Review of an antibody Fv designed against an archaeal DUF5659 domain-containing protein

Target sequence: MRKIFMKNKKKQVAISDFYLAAFLRAKGFRLLKVEWDKNNPHRAFFVFEDKEGRESLIENFLFGKAKIEPKSFISAIKELKQLLHSNL

Starting design: VH: EVQLVESGGGLVRPGRSLRLSCTVSGFAVSDLDMSWVRQAPGKGLEWISFILWQAPDGTKEYAASVKGRFTISRDDSKNIAYLQMNSLKTEDTAVYYCTRRVTLSNSKSRSVLTVVWGQGTTVTVSS VL: DIQMTQSPSSLSASVGDRVTITCRTSQDISNALAWYQQKPGKAPKLLIFDASTRKTGVPSRFSGSGSGTVFTLTISSLQPEDFAAYYCQQTYSDRTTFGQGTRLEIK

The two are predicted to dock like this:
């Protein structure tokens, strides 16, 4: 009896913008890793596990009326800064 | 709210220098990708420089039309981005916009979005 | 650098008309294309990014399409406030480039 292979491929989104990355982190997106651009080795990308609603959240943060709990945003900023220092 | 306000434009003779400032409010300039875009009178838009936020000096790039003459920089303590323009030519006459950029990437595409524009400052290079 | 060619360079039209502006690129840029509207004395305003995604607040009469090397901006029923300059921008490269622009004038 053959098993049906279920392909579960986690979608990912890479964000180079620091404050957008902090916003997504504060909204509960799982940070998977920090990657460095092969064409520009000084550019870091924060790689998140993608989830539903990401596009709307990004657009609201960049162009619209994003809302976020202030302590969550500050905590995310500190987390990402620490992660960057650890990977240097 | 991120706001960008350019200043330092004016009338200048060819061969002289001018420094433009972009005052950033809302976020730390050291955490933003910044760019300069210009528009000559009656003409289209031309990207001329960017500075990336990572690394202490930031990665910088220039359009061929200004490379070697223009320098992008930032002063983190004042929260200002600069464009130093040396050896100015009449073809450098334009409105200069500072902008904030965001780079996104996924498995299929890469996108460099210009998400904030300043109101622009005018540079006129004339004899 | 990636060259961007817009057509037409200028266009005269009446309120209520449907207009289409085309942007061609010198290489495949996937969907990494933005459209801007600019009125005299103002900074450009983003209309569409990623070829077809309208920015929040942009009226639904604006639509973008295309991928690869050919892209279009369509305005389905012109309004008086739509008479302006329009620019495409490739957002594929860090060294972003713009089309030369299209002036849309009232007839």
């Amino acid at each position: 009896m053959r098993k049906i292979f279920m392909k579960n491929k986690k979608k990912q989104v890479a964000i180079s913008d620091f404050y957008l990355a902090a916003f997504l982190r504060a909204k509960g997106f799982r940070l998977l890793k920090v990657e460095w651009d092969k064409n520009n080795p000084h550019r870091a990308f924060f790689v998140f596990e993608d989830k539903e609603g990401r596009e709307s959240l990004i657009e609201n943060f960049l162009f619209g009326k994003a809302k976020i709990e202030p302590k969550s945003f500050i905590s995310a900023i500190k987390e990402l800064k620490q992660l960057l220092h650890s990977n240097l | 709210e991120v706001q960008l306000v350019e200043s330092g434009g004016g009338l200048v003779r060819p061969g002289r220098s001018l420094r433009l400032s972009c005052t950033v409010s809302g976020f730390a300039v050291s955490d933003l990708d910044m760019s300069w875009v210009r528009q000559a009178p009656g003409k289209g838009l031309e990207w001329i420089s960017f500075i990336l936020w990572q690394a202490p000096d930031g990665t910088k790039e220039y359009a061929a039309s200004v490379k070697g003459r223009f320098t992008i920089s930032r002063d983190d303590s004042k929260n200002i981005a600069y464009l130093q323009m040396n050896s100015l030519k009449t073809e450098d006459t334009a409105v200069y916009y500072c902008t904030r950029r965001v780079t996104l990437s996924n498995s299929k595409s890469r996108s460099v979005l210009t998400v904030v524009w300043g109101q622009g400052t005018t540079v006129t290079v004339s004899s | 650098d990636i060259q961007m060619t817009q057509s037409p360079s200028s266009l005269s039209a009446s309120v209520g008309d449907r207009v289409t502006i085309t942007c061609r690129t010198s290489q495949d840029i996937s969907n990494a294309l933005a459209w801007y509207q600019q009125k005299p004395g103002k900074a450009p305003k983003l209309l569409i990014f990623d070829a077809s995604t309208r920015k929040t607040g942009v009226p639904s009469r604006f639509s973008g399409s295309g991928s690869g090397t050919v892209f279009t901006l369509t305005i389905s029923s012109l309004q008086p406030e739509d008479f302006a300059a329009y620019y495409c921008q490739q957002t594929y490269s860090d060294r972003t480039t713009f089309g030369q622009g299209t002036r849309l004038e009232i007839k």

The starting design was modelled against this DUF5659 protein mainly through its heavy chain (HC), with help from the light chain (LC). All structures and binding effects here were computed, and none was measured experimentally. Numbering is sequential along each chain, and residues without HC or LC belong to the target.

CDR-H1 sat on helical Phe18 and Tyr19, while CDR-H2 reached Ser16, Arg43, Phe46 and Leu84. CDR-H3 ran alongside Ala14 to Ser16, forming backbone hydrogen bonds, and made salt bridges with Asp17 and Asp37. The light chain met helical Glu59 and Phe63, and paired with Arg43 through LC Asp94.

Candidate 1. Changing HC leucine 52 to arginine, HC threonine 103 to glutamine and LC lysine 55 to glutamate was predicted to make the Fv bind far less strongly. HC Leu52 had rested against Arg43, HC Thr103 had paired with the Ser16 backbone and touched Phe45, and LC Lys55 had lain on Phe63. No reliable binding arrangement emerged. An arginine beside Arg43 could have caused repulsion, but the three effects could not be separated.

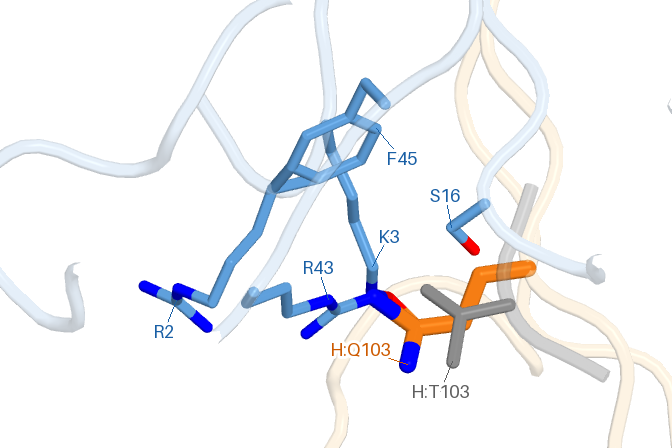
HC threonine 103 to glutamine, with the old side chain gray, the new one orange, and target residues including Ser16, Arg43 and Phe45 blue. Throughout, dashed lines are the polar contacts of just the one model drawn; the text follows the consensus of the predictions, so the two can differ.

Candidate 2. HC aspartate 31 to valine, HC glutamine 54 to histidine and HC arginine 110 to histidine were evaluated together, and predicted binding was weaker than for the running best. The original residues had supplied polar links: HC Asp31 to Tyr19 and Lys81, HC Gln54 to Ser16 and the Ala44 backbone, and HC Arg110 to Asp37. The new complex was too uncertain to show what replaced them or which change mattered.

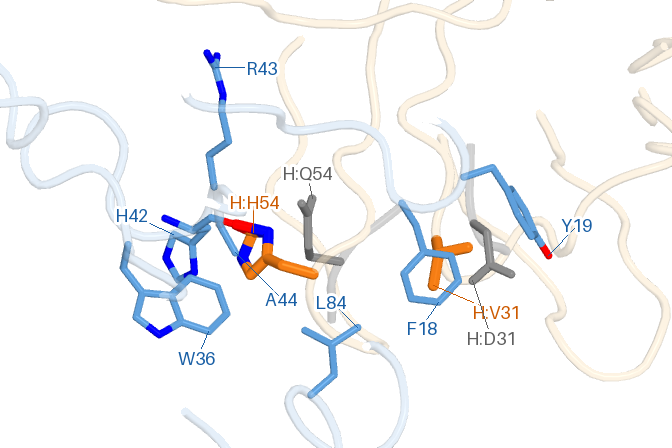
HC glutamine 54 to histidine and HC aspartate 31 to valine, with target residues including Phe18, Tyr19, Arg43 and Ala44.

Candidate 3. With HC serine 107 to aspartate introduced, predicted affinity held about steady. Neither residue at this CDR-H3 position kept a lasting contact with the target, so the added charge apparently had no partner. Elsewhere, HC Gln54 settled against Ala44 and HC Ser105 left Phe45. The starting design remained the running best.

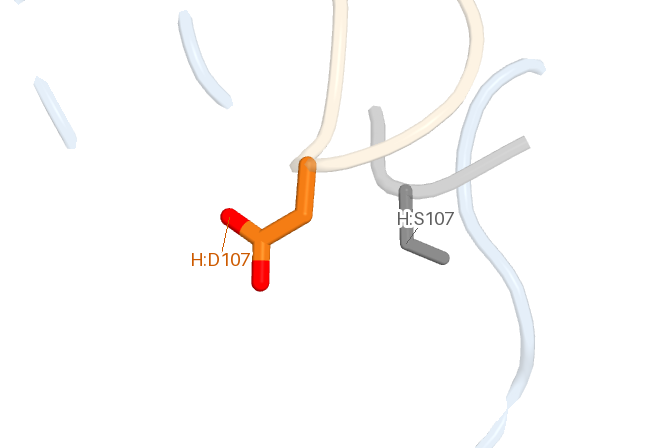
HC serine 107 to aspartate, with no target residue near enough to be drawn.

Candidate 4. When HC leucine 32 was changed to phenylalanine, the Fv was expected to bind far less strongly. The CDR-H1 leucine had fitted against Tyr19, whereas the phenylalanine version could not be placed on the target with confidence. Both side chains are hydrophobic, so the larger, more rigid ring may have lacked room.

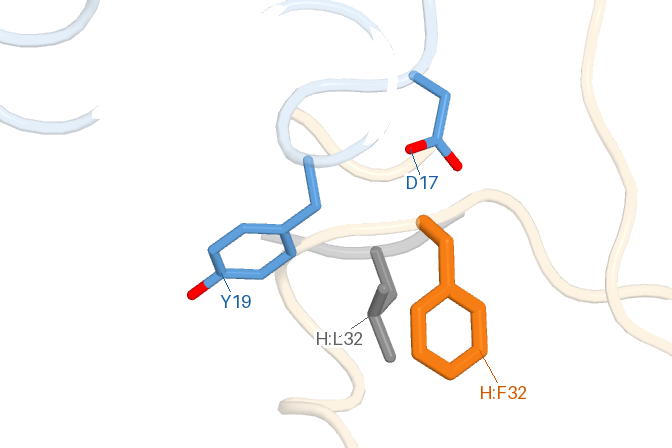
HC leucine 32 to phenylalanine beside target Asp17 and Tyr19.

Candidate 5. Evaluation of HC aspartate 31 to phenylalanine gave stronger predicted binding, and this became the running best. The aspartate had touched Phe18 and Tyr19, with a hydrogen bond to Tyr19 and a salt bridge to Lys81. The phenylalanine gave up those polar bonds and lay against all three residues. Two aromatic rings and a lysine's hydrocarbon stem plausibly suited a ring better than a carboxylate, which is costly to strip of water. The gain came despite lost contacts nearby, including the hydrogen bond from HC Gln54 to Ser16.

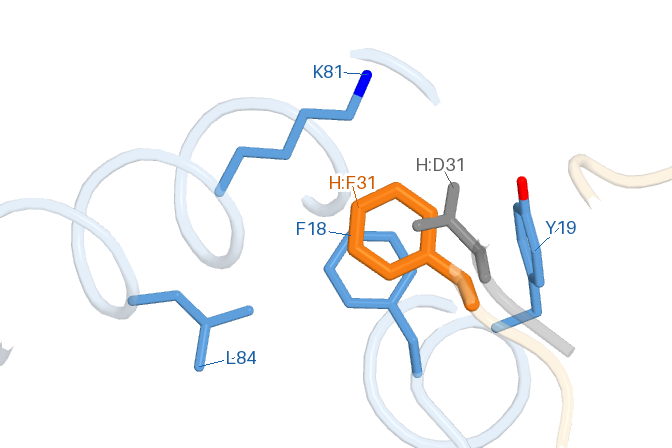
HC aspartate 31 to phenylalanine among target Phe18, Tyr19, Lys81 and Leu84.

Candidate 6. With HC valine 115 changed to isoleucine, computed affinity stayed about level. Both branched side chains covered Leu62 and Phe63. This hydrophobic patch seemed to accept the extra carbon without rewarding it, and the valine was kept.

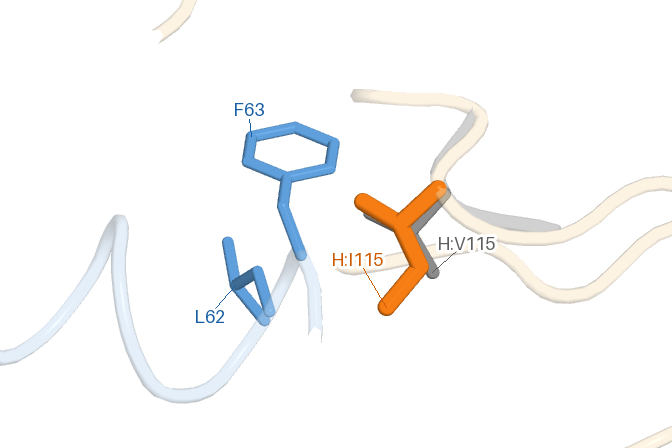
HC valine 115 to isoleucine next to target Leu62 and Phe63.

Candidate 7. Changing HC arginine 110 to valine was predicted to leave the Fv binding about as strongly. The arginine had formed a salt bridge with Asp37 while sitting near the like-charged Arg43; the valine only grazed Arg43. Losing an attraction and a repulsion together may have cancelled out. The change was not carried forward.

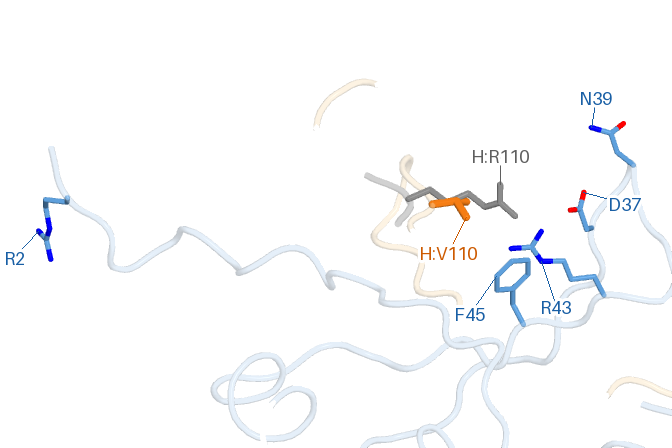
HC arginine 110 to valine, with target residues including Asp37, Arg43 and Phe45.

Candidate 8. HC arginine 100 to serine was evaluated and gave weaker predicted binding than the running best. The arginine had formed a salt bridge with Asp17, while the short, neutral serine held no stable target contact. HC Leu32 also came away from Tyr19, although HC Ala55 touched His42. Unlike the bridge to Asp37, this one appeared to contribute, perhaps also by steadying neighbouring contacts.

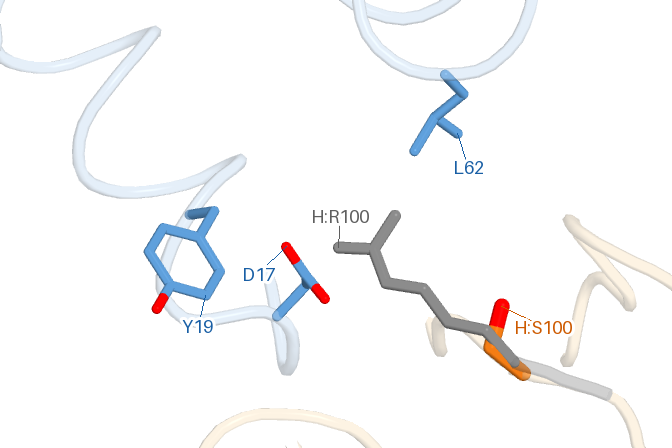
HC arginine 100 to serine near target Asp17, Tyr19 and Leu62.

Candidate 9. With HC phenylalanine 27 to isoleucine, HC aspartate 33 to leucine and HC valine 102 to leucine introduced, predicted affinity fell sharply. In the running best, HC Phe27 had nestled against Tyr19 and Phe61, HC Asp33 had paired with Arg43, and HC Val102 had touched Asp17. The model found no dependable complex. The lost ring, the lost charge or the added bulk could each have been responsible.

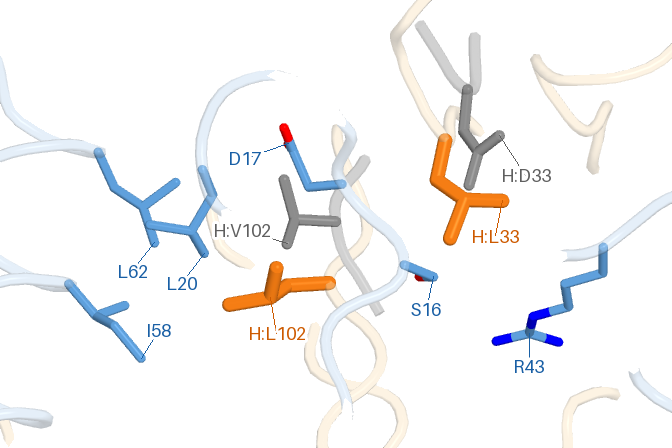
HC valine 102 to leucine and HC aspartate 33 to leucine, with target residues including Asp17, Arg43 and Leu62.

Candidate 10. When LC lysine 55 was changed to asparagine, the Fv was expected to bind less strongly. Both CDR-L2 residues touched Phe63, but lysine's long stem and positive tip may have suited the aromatic ring better than a short amide. The salt bridge between LC Asp94 and Arg43 also disappeared, so the cause need not have been local.

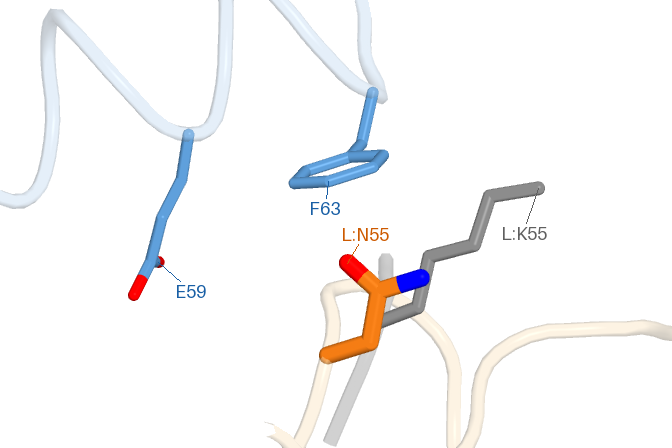
LC lysine 55 to asparagine beside target Glu59 and Phe63.

Candidate 11. Evaluation of HC leucine 113 to arginine gave stronger predicted binding, making this the running best. The leucine had only brushed Leu62. The arginine reached helical Glu55 and formed a salt bridge, which probably outweighed its closeness to the positive Arg54. LC Phe49 also came against Glu55, while HC Val115 and LC Leu46 lost contact with Phe63.

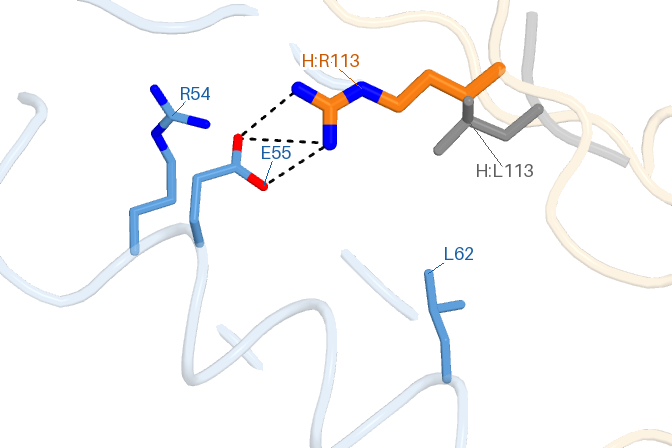
HC leucine 113 to arginine near target Arg54, Glu55 and Leu62.

Candidate 12. With HC serine 105 changed to arginine, computed affinity barely moved. The backbone hydrogen bond to Ala14 survived, and the arginine added packing against Ala14 and Phe45 and a salt bridge with Glu35. The contacts did not explain why this brought no benefit, though immobilising a long, flexible side chain has a cost. The serine stayed.

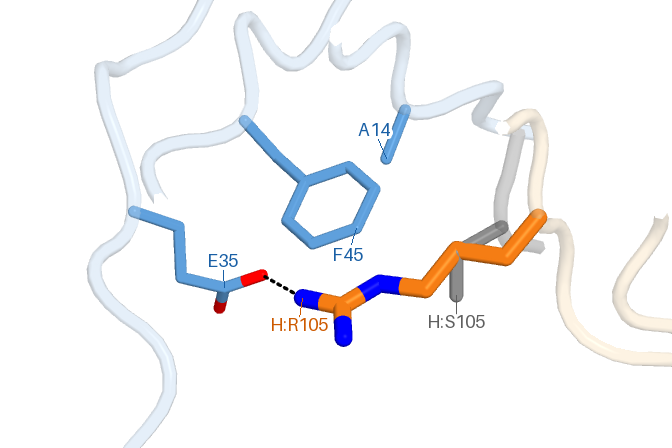
HC serine 105 to arginine with target Ala14, Glu35 and Phe45.

Candidate 13. Changing HC leucine 52 to isoleucine was predicted to leave binding about as strong. The CDR-H2 leucine had touched Asn40 and Arg43, and the isoleucine kept only Arg43. Either shape apparently served against the arginine, with the Asn40 contact counting for little. The running best was unchanged.

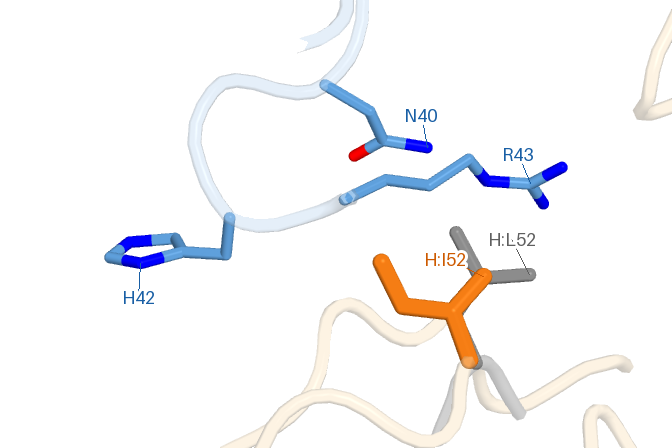
HC leucine 52 to isoleucine by target Asn40, His42 and Arg43.

Candidate 14. HC arginine 101 to phenylalanine was evaluated and showed stronger predicted binding, so it became the running best. The arginine had scarcely reached Asp17, and the phenylalanine made only glancing contact with Asp17 and Arg43. Direct contacts therefore explained little. Neighbouring HC Val102 regained its packing against Leu62, suggesting a better-seated loop, and removing a positive charge near Arg43 may also have helped.

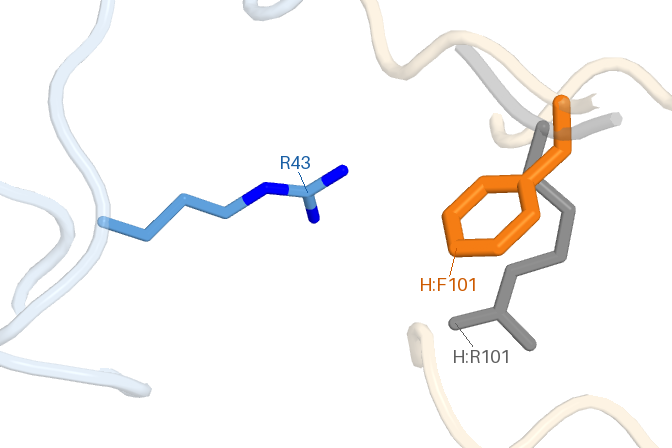
HC arginine 101 to phenylalanine near target Arg43.

Candidate 15. With HC leucine 104 to isoleucine, HC serine 107 to aspartate and LC serine 93 to threonine introduced, predicted affinity rose, and all three were carried forward. HC Leu104 had touched only Ile15, whereas the isoleucine also reached Leu20 and Ile58. Neither of the other positions held a steady target contact before or after, and the aspartate alone had made little difference in candidate 3. A closer hydrophobic fit was a plausible explanation, but the isoleucine was never tested by itself.

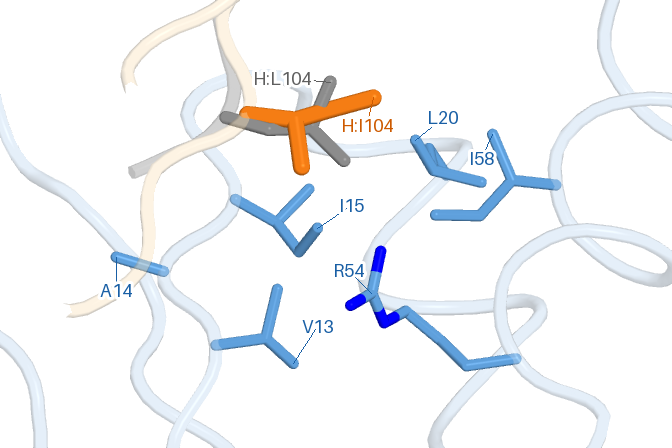
HC leucine 104 to isoleucine, with target residues including Ile15, Leu20 and Ile58.

Candidate 16. When HC asparagine 106 was changed to arginine, the Fv was expected to bind about as strongly as the running best. The asparagine had skimmed Gln12, Val13 and Arg54. The arginine leaned on Val13 but brought its charge close to Arg54, which may have offset the added packing. It was not kept.

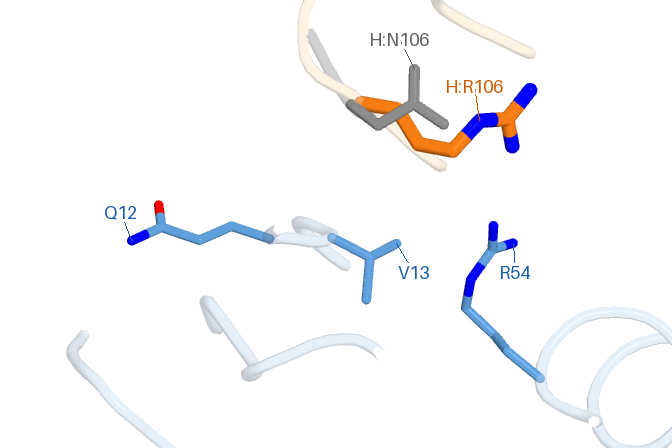
HC asparagine 106 to arginine near target Gln12, Val13 and Arg54.

Candidate 15 was the best design overall, with a confidently modelled interface and far stronger predicted binding than the start. It carried HC Phe31, HC Phe101, HC Ile104, HC Asp107, HC Arg113 and LC Thr93.

Final design: VH: EVQLVESGGGLVRPGRSLRLSCTVSGFAVSFLDMSWVRQAPGKGLEWISFILWQAPDGTKEYAASVKGRFTISRDDSKNIAYLQMNSLKTEDTAVYYCTRFVTISNDKSRSVRTVVWGQGTTVTVSS VL: DIQMTQSPSSLSASVGDRVTITCRTSQDISNALAWYQQKPGKAPKLLIFDASTRKTGVPSRFSGSGSGTVFTLTISSLQPEDFAAYYCQQTYTDRTTFGQGTRLEIK

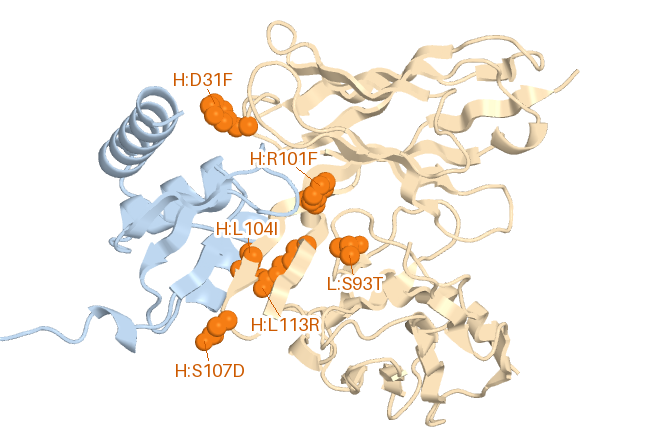
The whole final complex, with the target pale blue, the binder pale orange and the side chains that differ from the start as orange spheres.

Taken together, the predictions favored an aromatic ring at HC 31 against Phe18, Tyr19 and Lys81, leucine at HC 32, and arginines at HC 100 and HC 113 for Asp17 and Glu55. They preferred lysine to asparagine at LC 55 against Phe63, and phenylalanine to arginine at HC 101. Less directly, they supported isoleucine at HC 104 among Ile15, Leu20 and Ile58. The best design also retained the CDR-H3 backbone pairing with Ala14 and Ser16, HC Phe27 against Tyr19 and Phe61, HC Trp53 against Phe46 and Leu84, and acidic partners for Arg43, although none of these was tested alone.

The predictions argued against a bulky ring at HC 32 and against stripping the charge from HC 100 or LC 55. Each combination that altered several established contacts at once also fared poorly. Salt bridges to Glu35 and Asp37 and extra bulk at HC 115 offered little predicted benefit, so added contact alone was not enough for this target.